Shaping a nanobody against holo-[acyl-carrier-protein] synthase

The target is holo-[acyl-carrier-protein] synthase, a bacterial enzyme that attaches the phosphopantetheine arm to acyl carrier protein. The site is largely helical, with adjoining loops, and mixes hydrophobic and charged side chains.

Target sequence: MIIGIGVDVCDISRWEAAVQRHPGMVRKMLTHTEAVMPARSQAARFAAKEALYKALGGGEGLSWQDCEVVTDGEAVRFELRGSLARRAEELGVRRVHLSLTHDAGVAVAMVVCEG

Starting nanobody: EVQLVESGGGLVQPGGSLRLSCAASGRTLDDYTVAWFRQAPGQEREFVAGIDAFFGTTLYADSVRGRFTNSRDNSKNTLYLQMNSLRAEDTAVYYCAASTGWSFPPLYRVSYYDYWGQGTLVTVSS

Folding the sequences together gives this model.
Amino acid sequence: MIIGIGVDVCDISRWEAAVQRHPGMVRKMLTHTEAVMPARSQAARFAAKEALYKALGGGEGLSWQDCEVVTDGEAVRFELRGSLARRAEELGVRRVHLSLTHDAGVAVAMVVCEG
Amino acid sequence: EVQLVESGGGLVQPGGSLRLSCAASGRTLDDYTVAWFRQAPGQEREFVAGIDAFFGTTLYADSVRGRFTNSRDNSKNTLYLQMNSLRAEDTAVYYCAASTGWSFPPLYRVSYYDYWGQGTLVTVSS
Repeated sequence: MIIGIGVDVCDISRWEAAVQRHPGMVRKMLTHTEAVMPARSQAARFAAKEALYKALGGGEGLSWQDCEVVTDGEAVRFELRGSLARRAEELGVRRVHLSLTHDAGVAVAMVVCEG
Repeated sequence: EVQLVESGGGLVQPGGSLRLSCAASGRTLDDYTVAWFRQAPGQEREFVAGIDAFFGTTLYADSVRGRFTNSRDNSKNTLYLQMNSLRAEDTAVYYCAASTGWSFPPLYRVSYYDYWGQGTLVTVSS
């Protein structure tokens, strides 16, 4: 049963400009592994985390650092911990599906939480 | 800790203008996502306008777009809301809010904000 769905879009050029203005903020939103990636991959990870937040019903007490987008062969998936893992368990989420793409200067992420 | 104090509220006729100020102390607003919310009697707080810390984008609720202007003066550590073409439905207590800017949720939600002013009343009436 689908518990939640989230989608988010991040303009890659806007992401790059924001990183120049606020380099410290990147380190707060992305894990170390994510923060060393190229800008388009960073923008995709940002969009993925926003989409996950929406799919988990939003609200308080959730931290950017409690999820990481990891590569598994040709696919990507979330590793969840802390606040985000607890929220998923509270909602009865058993699987989190993630898809990412880039095209036309934007990164797009879609998340489906399944119970 | 950042402390926020709103001022500039009052009585105004329909079609009139007011400028609200939110003076910040303790910390500079540069590092915060900042926003205005309002609450009419019997209603939930609603997002009015905000400035995102990371992207620097100013966002407006559809109901105020084109009439209100949100701006920030970093030298005075103050957030402003210029309200033009005021209508009766703009009557509300207006709150200034700030967030450390690095946690969920989206900036248009009340729960995004950790710091709040006491509010300033705007009444639009004949």

Residues are numbered sequentially along each chain, not by an antibody scheme. Every structure and shift in binding here is a computed prediction, not a measurement. Each trial makes one change to the parent, the best design so far, in one of the binder's loops, CDR1, CDR2 or CDR3.

Problem: What does serine in place of Thr100, in CDR3, do?

Solution: Predicted affinity falls, and the parent stays. Thr100 has no steady contact with the target, yet the serine variant cannot be placed with confidence. Threonine's extra methyl group may help shape the loop.

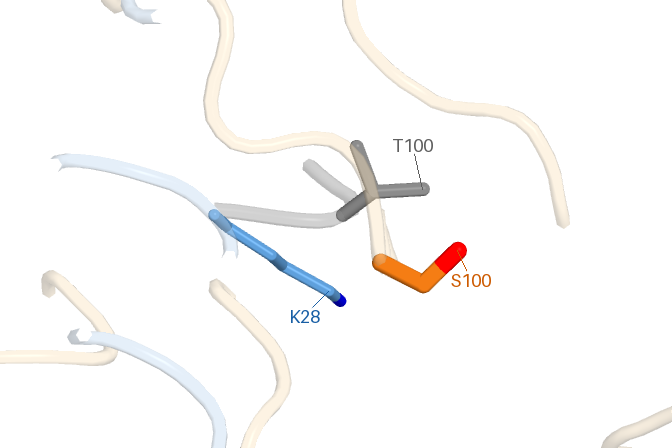
Serine in place of Thr100 near target Lys28, with the old side chain gray, the new one orange and target residues blue. Dashes in these pictures mark polar contacts in a single prediction; only those that persist from model to model count as bonds in the text.

Problem: How does asparagine in place of Trp102, in CDR3, fare?

Solution: Predicted affinity rises, and this becomes the parent. Tryptophan packs against target Met25 and Lys28 and hydrogen-bonds through the backbone to Trp64. Asparagine gives up the packing but has a backbone-to-backbone bond with Trp64.

Elsewhere, backbone hydrogen bonds form from binder Asp30, Thr100 and Gly101 to target His22, Lys28 and Trp64 respectively, while those from binder Phe54 and Phe55 to target Arg21 disappear. Removing the large indole may let the loops settle differently.

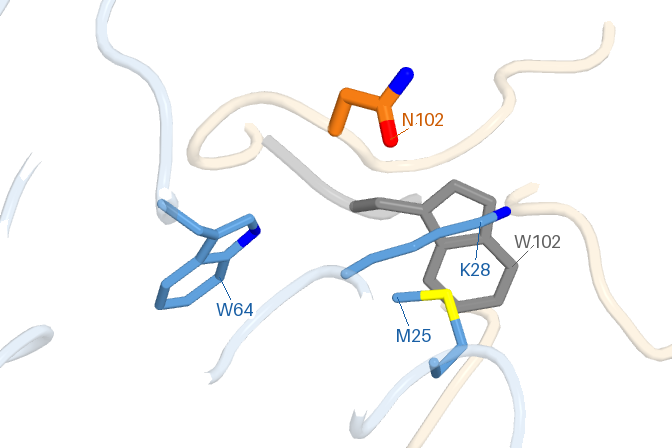
Asparagine in place of Trp102, with target Met25, Lys28 and Trp64.

Problem: What follows from arginine in place of Phe104, in CDR3?

Solution: The change is dropped, because predicted affinity falls. Phenylalanine packs against target Lys49, Tyr53, Leu62, Ser63 and Trp64. Arginine keeps the Tyr53 and Trp64 contacts and a backbone bond to Leu62, and adds packing and a salt bridge with Glu50. The charge pair apparently cannot repay the loss of the ring's broader packing.

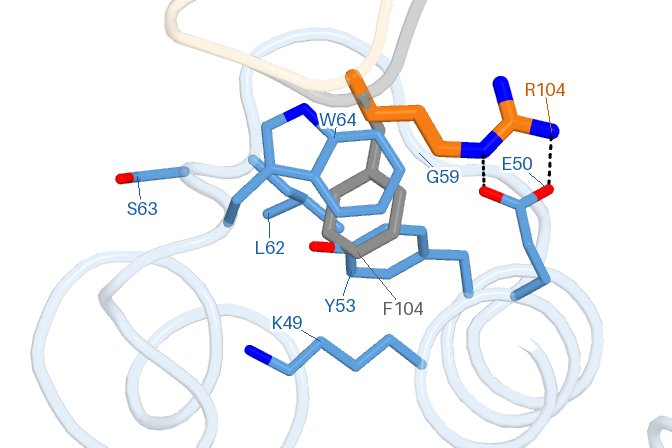
Arginine in place of Phe104, with target Lys49, Glu50, Tyr53, Leu62 and Trp64.

Problem: And alanine in place of Pro105, next along CDR3?

Solution: Predicted affinity holds about level, so proline stays. It only grazes target Trp64, and alanine makes no lasting contact, so there seems little to lose.

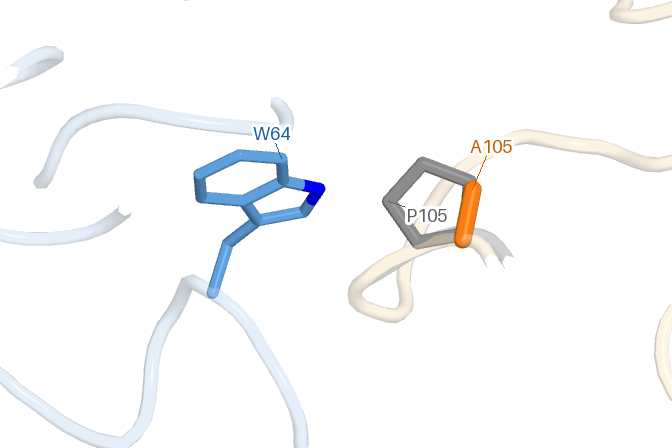
Alanine in place of Pro105, beside target Trp64.

Problem: What happens with proline in place of Asn102, in CDR3?

Solution: Predicted affinity falls sharply, and asparagine is kept. The variant has no reliable pose. Proline lacks a backbone NH and restricts the chain's shape, either of which could upset the main-chain pairing with target Trp64.

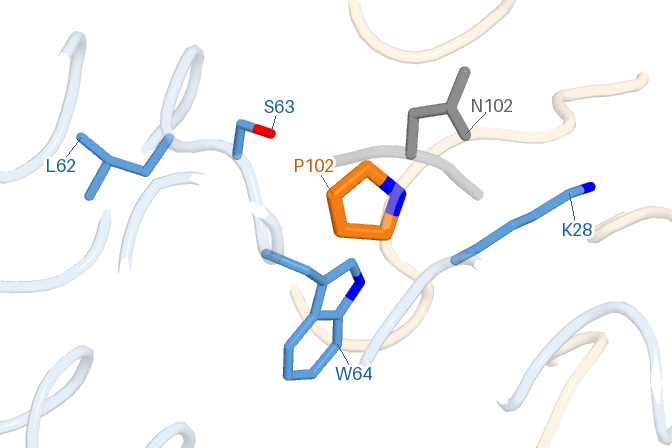
Proline in place of Asn102, laid onto the parent's pose near target Lys28, Ser63 and Trp64.

Problem: What about phenylalanine in place of Asn102?

Solution: This brings a steep fall in predicted affinity and is set aside. Where asparagine bonds to the backbone of target Trp64, the variant finds no convincing placement. Bulk alone is a doubtful explanation, since the larger tryptophan does have a pose.

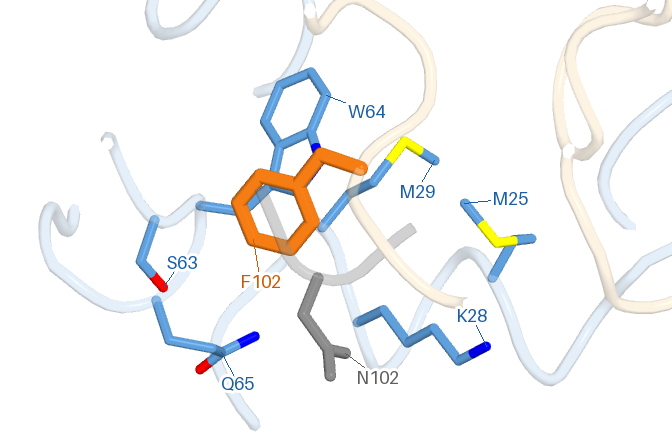
Phenylalanine in place of Asn102, laid onto the parent's pose near target Met25, Lys28 and Trp64.

Problem: How does leucine in place of Phe54, in CDR2, compare?

Solution: Predicted affinity barely moves, and the parent stands. The ring lies against target Trp15, Ala18, Val19, His22, Met25, Val26 and Met29. Leucine keeps Trp15, Ala18 and Met29 and reaches Phe46, while binder Phe104 picks up target Leu84. This greasy patch seems to accept an aliphatic side chain as well as an aromatic one.

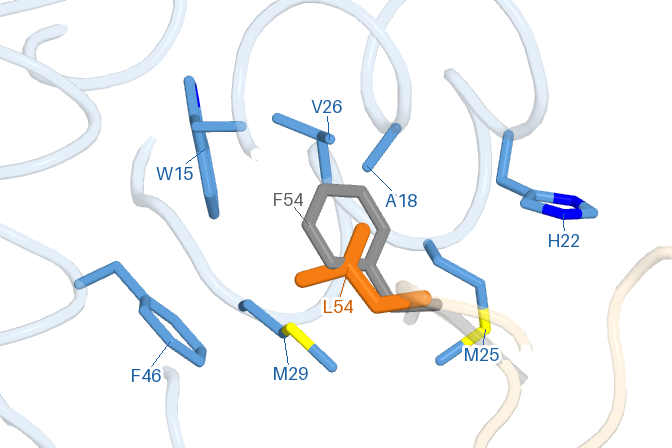
Leucine in place of Phe54, with target Trp15, Ala18, Met25, Met29 and Phe46.

Problem: What does valine in place of Phe104, in CDR3, do?

Solution: Predicted affinity falls a long way, so phenylalanine remains. No trustworthy pose emerges. Valine is hydrophobic but probably too short to span target Tyr53, Leu62 and Trp64 as the ring does.

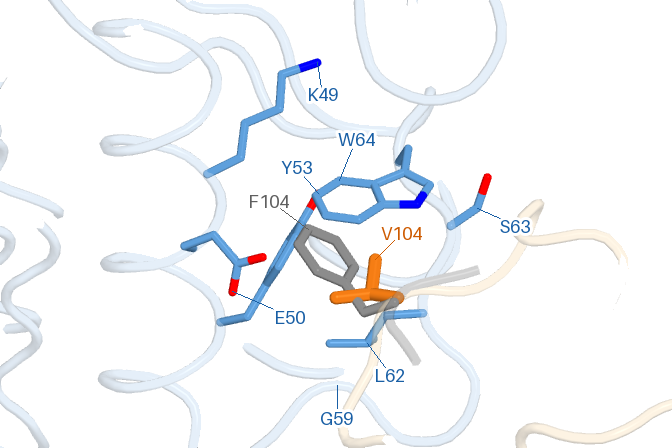
Valine in place of Phe104, with target Lys49, Tyr53, Leu62 and Trp64.

Problem: What comes of aspartate in place of Gly101, in CDR3?

Solution: The fall in predicted affinity is large, and glycine stays. Glycine makes a backbone hydrogen bond to target Trp64, whereas the variant's position is uncertain. A charged side chain may not fit here, or the loop may need glycine's flexibility.

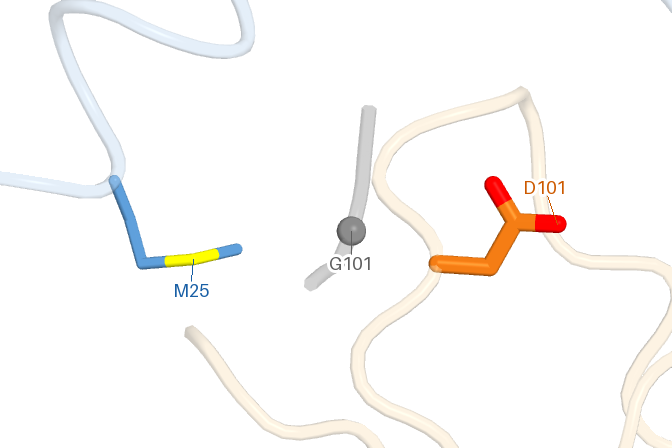
Aspartate in place of Gly101, near target Met25.

Problem: How does phenylalanine in place of Ser103, in CDR3, fare?

Solution: Predicted affinity falls heavily, and the change is discarded. Serine also has a backbone hydrogen bond with target Trp64, and without it the binder has no dependable placement. A large ring plausibly crowds this close approach.

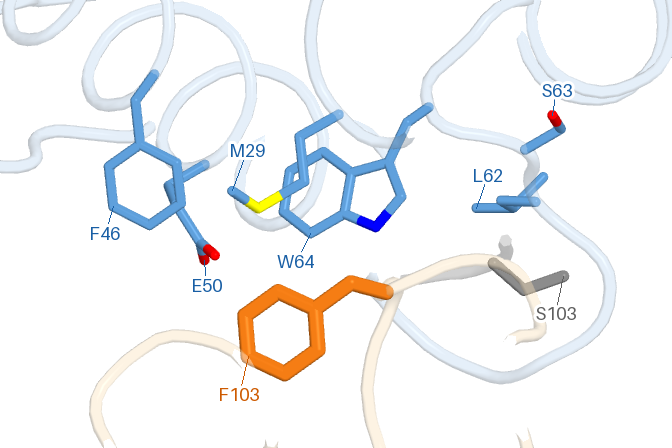
Phenylalanine in place of Ser103, laid onto the parent's pose near target Met29, Phe46, Glu50 and Trp64.

Problem: What is the effect of tyrosine in place of Asn102, in CDR3?

Solution: Predicted affinity is essentially unchanged, leaving the parent in place. Tyrosine keeps the backbone bond to target Trp64 and adds packing against Lys28. Binder Phe104 gains target Leu84, while binder Phe54 loses target His22. The contacts do not explain why tyrosine is tolerated when phenylalanine, just a hydroxyl short, is not.

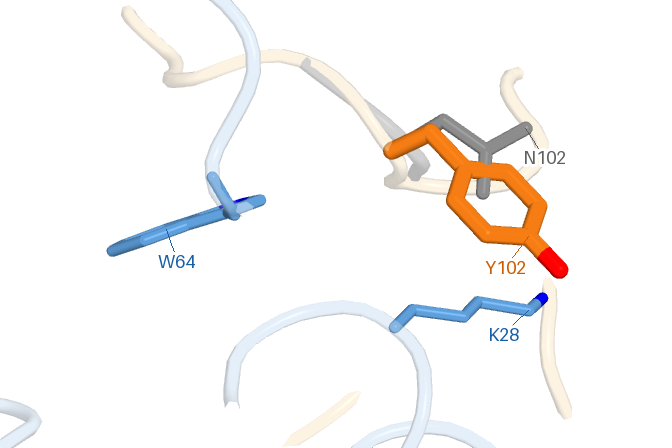
Tyrosine in place of Asn102, with target Lys28 and Trp64.

Problem: What about lysine in place of Phe104, in CDR3?

Solution: Predicted affinity falls steeply, and phenylalanine is retained. The ring's packing gives way to an unresolved pose. Neither lysine nor valine offers a flat face, while arginine does and suffers less, which suggests that shape matters around target Tyr53 and Trp64.

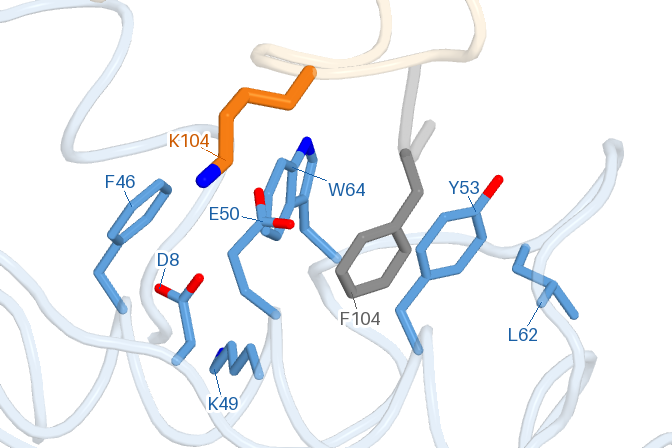
Lysine in place of Phe104, laid onto the parent's pose near target Lys49, Glu50, Tyr53 and Trp64.

Problem: What does leucine in place of Asp31, in CDR1, bring?

Solution: Predicted affinity falls, so aspartate stays. It brushes target Arg21, His22, Met25 and Lys28. Leucine brushes only Met25 and Lys28, and binder Phe54 loses its packing with His22. An acidic residue probably suits this basic rim better.

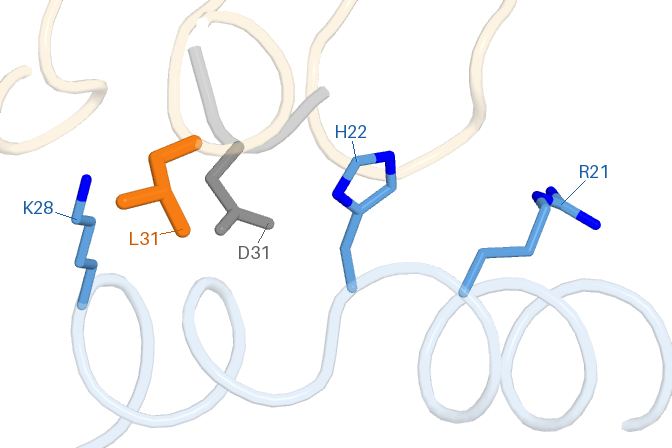
Leucine in place of Asp31, with target Arg21, His22 and Lys28.

Problem: What happens with valine in place of Arg109, in CDR3?

Solution: There is no clear shift in predicted affinity, and the parent is kept. Arginine packs against target Glu60 and forms a salt bridge with it, while valine only packs. The bridge seems to add little, perhaps because water competes for both charges.

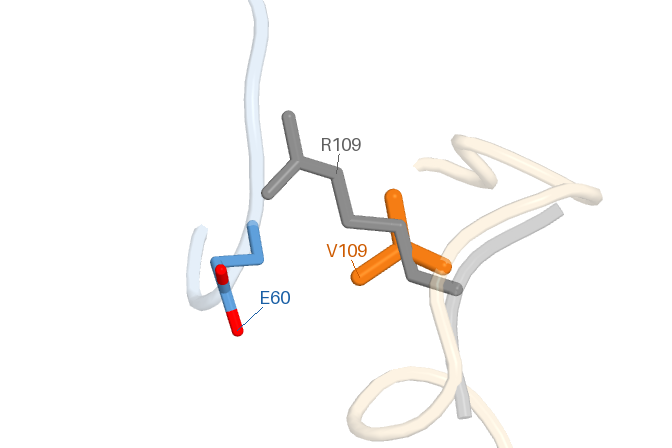
Valine in place of Arg109, beside target Glu60.

Problem: And asparagine in place of Asp30, in CDR1?

Solution: Predicted affinity stays much the same, and the change is not adopted. Both residues make a backbone hydrogen bond with target His22, and asparagine adds a bond to the main chain of Arg21. The charge here appears dispensable.

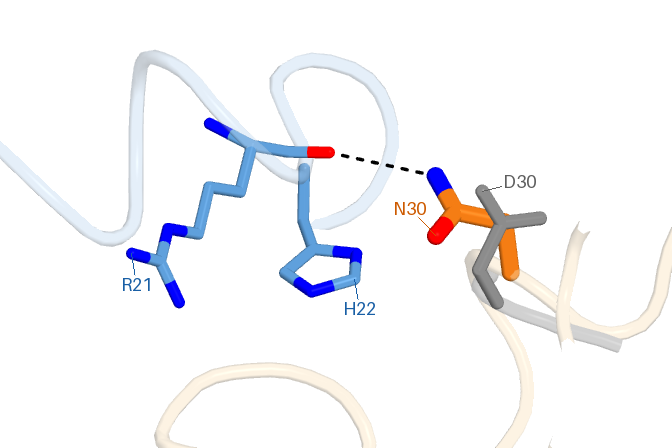
Asparagine in place of Asp30, with target Arg21 and His22.

Problem: How does valine in place of Asn102, in CDR3, compare?

Solution: The two are about even in predicted affinity, so asparagine remains. Valine keeps the pairing with target Trp64 and adds a backbone bond to Ser63. Binder Asp31 and Pro105 gain backbone bonds to target Lys28 and Tyr53 respectively, while binder Phe54 loses target His22. More hydrogen bonds need not mean tighter predicted binding.

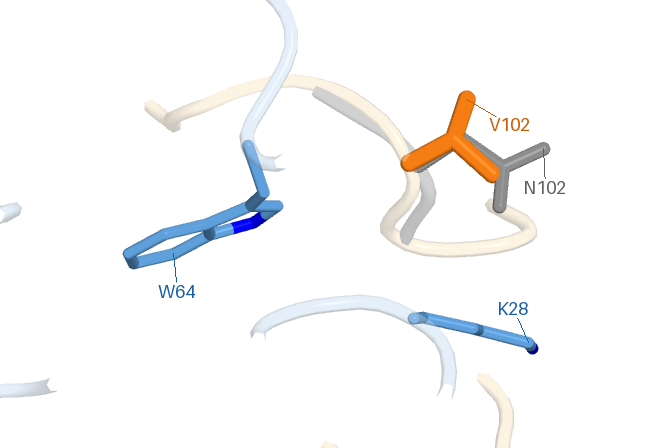
Valine in place of Asn102, with target Lys28 and Trp64.

Problem: What does asparagine in place of Thr33, in CDR1, do?

Solution: Predicted affinity rises sharply, and the change is carried forward. Neither residue touches the target steadily, but nearby binder Asp31 now packs against target Gly24 and Met25 and makes a backbone hydrogen bond to Lys28. The effect is probably indirect, through the way CDR1 sits.

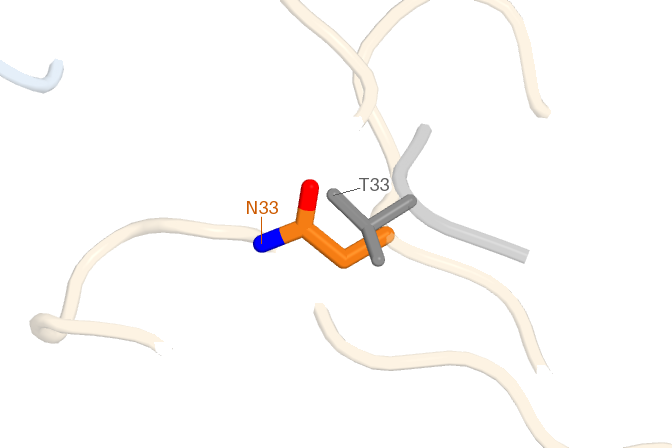
Asparagine in place of Thr33, with no target residue close enough to draw.

The best design carries asparagine in place of both Thr33 and Trp102. Its predicted affinity is far above the start's, though confidence in the modelled interface is only moderate.

Final nanobody: EVQLVESGGGLVQPGGSLRLSCAASGRTLDDYNVAWFRQAPGQEREFVAGIDAFFGTTLYADSVRGRFTNSRDNSKNTLYLQMNSLRAEDTAVYYCAASTGNSFPPLYRVSYYDYWGQGTLVTVSS

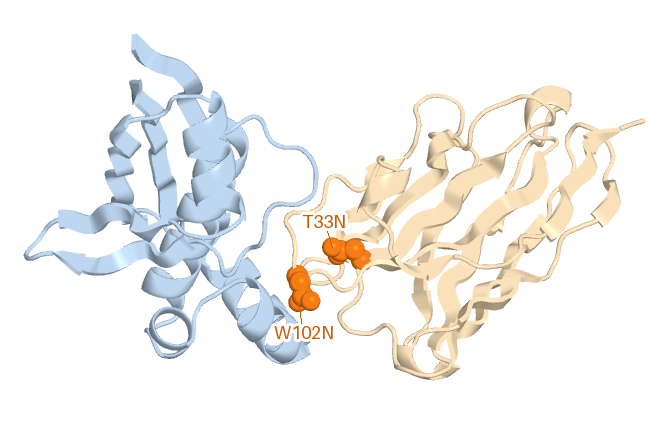
The final complex, with the target pale blue, the binder pale orange and the changed side chains as orange spheres.

The predictions favor two hydrophobic anchors. Binder Phe54 and Phe55 cover the helical patch around target Trp15 and Ala18, with leucine also acceptable at 54. Binder Phe104 lies against target Tyr53, Leu62 and Trp64, where valine, lysine and arginine all do worse.

They also favor backbone hydrogen bonding between binder positions 101 to 103 and target Trp64. Keep threonine at 100, glycine at 101 and serine at 103. At 102, asparagine, valine and tyrosine all serve, while tryptophan is less favored and proline and phenylalanine are best avoided.

In CDR1, the models prefer aspartate to leucine at 31, facing target His22 and Lys28, and asparagine at 33 behind it. Binder positions 30, 105 and 109 tolerate the changes tried, and a salt bridge looks like a poor trade for a well-packed ring.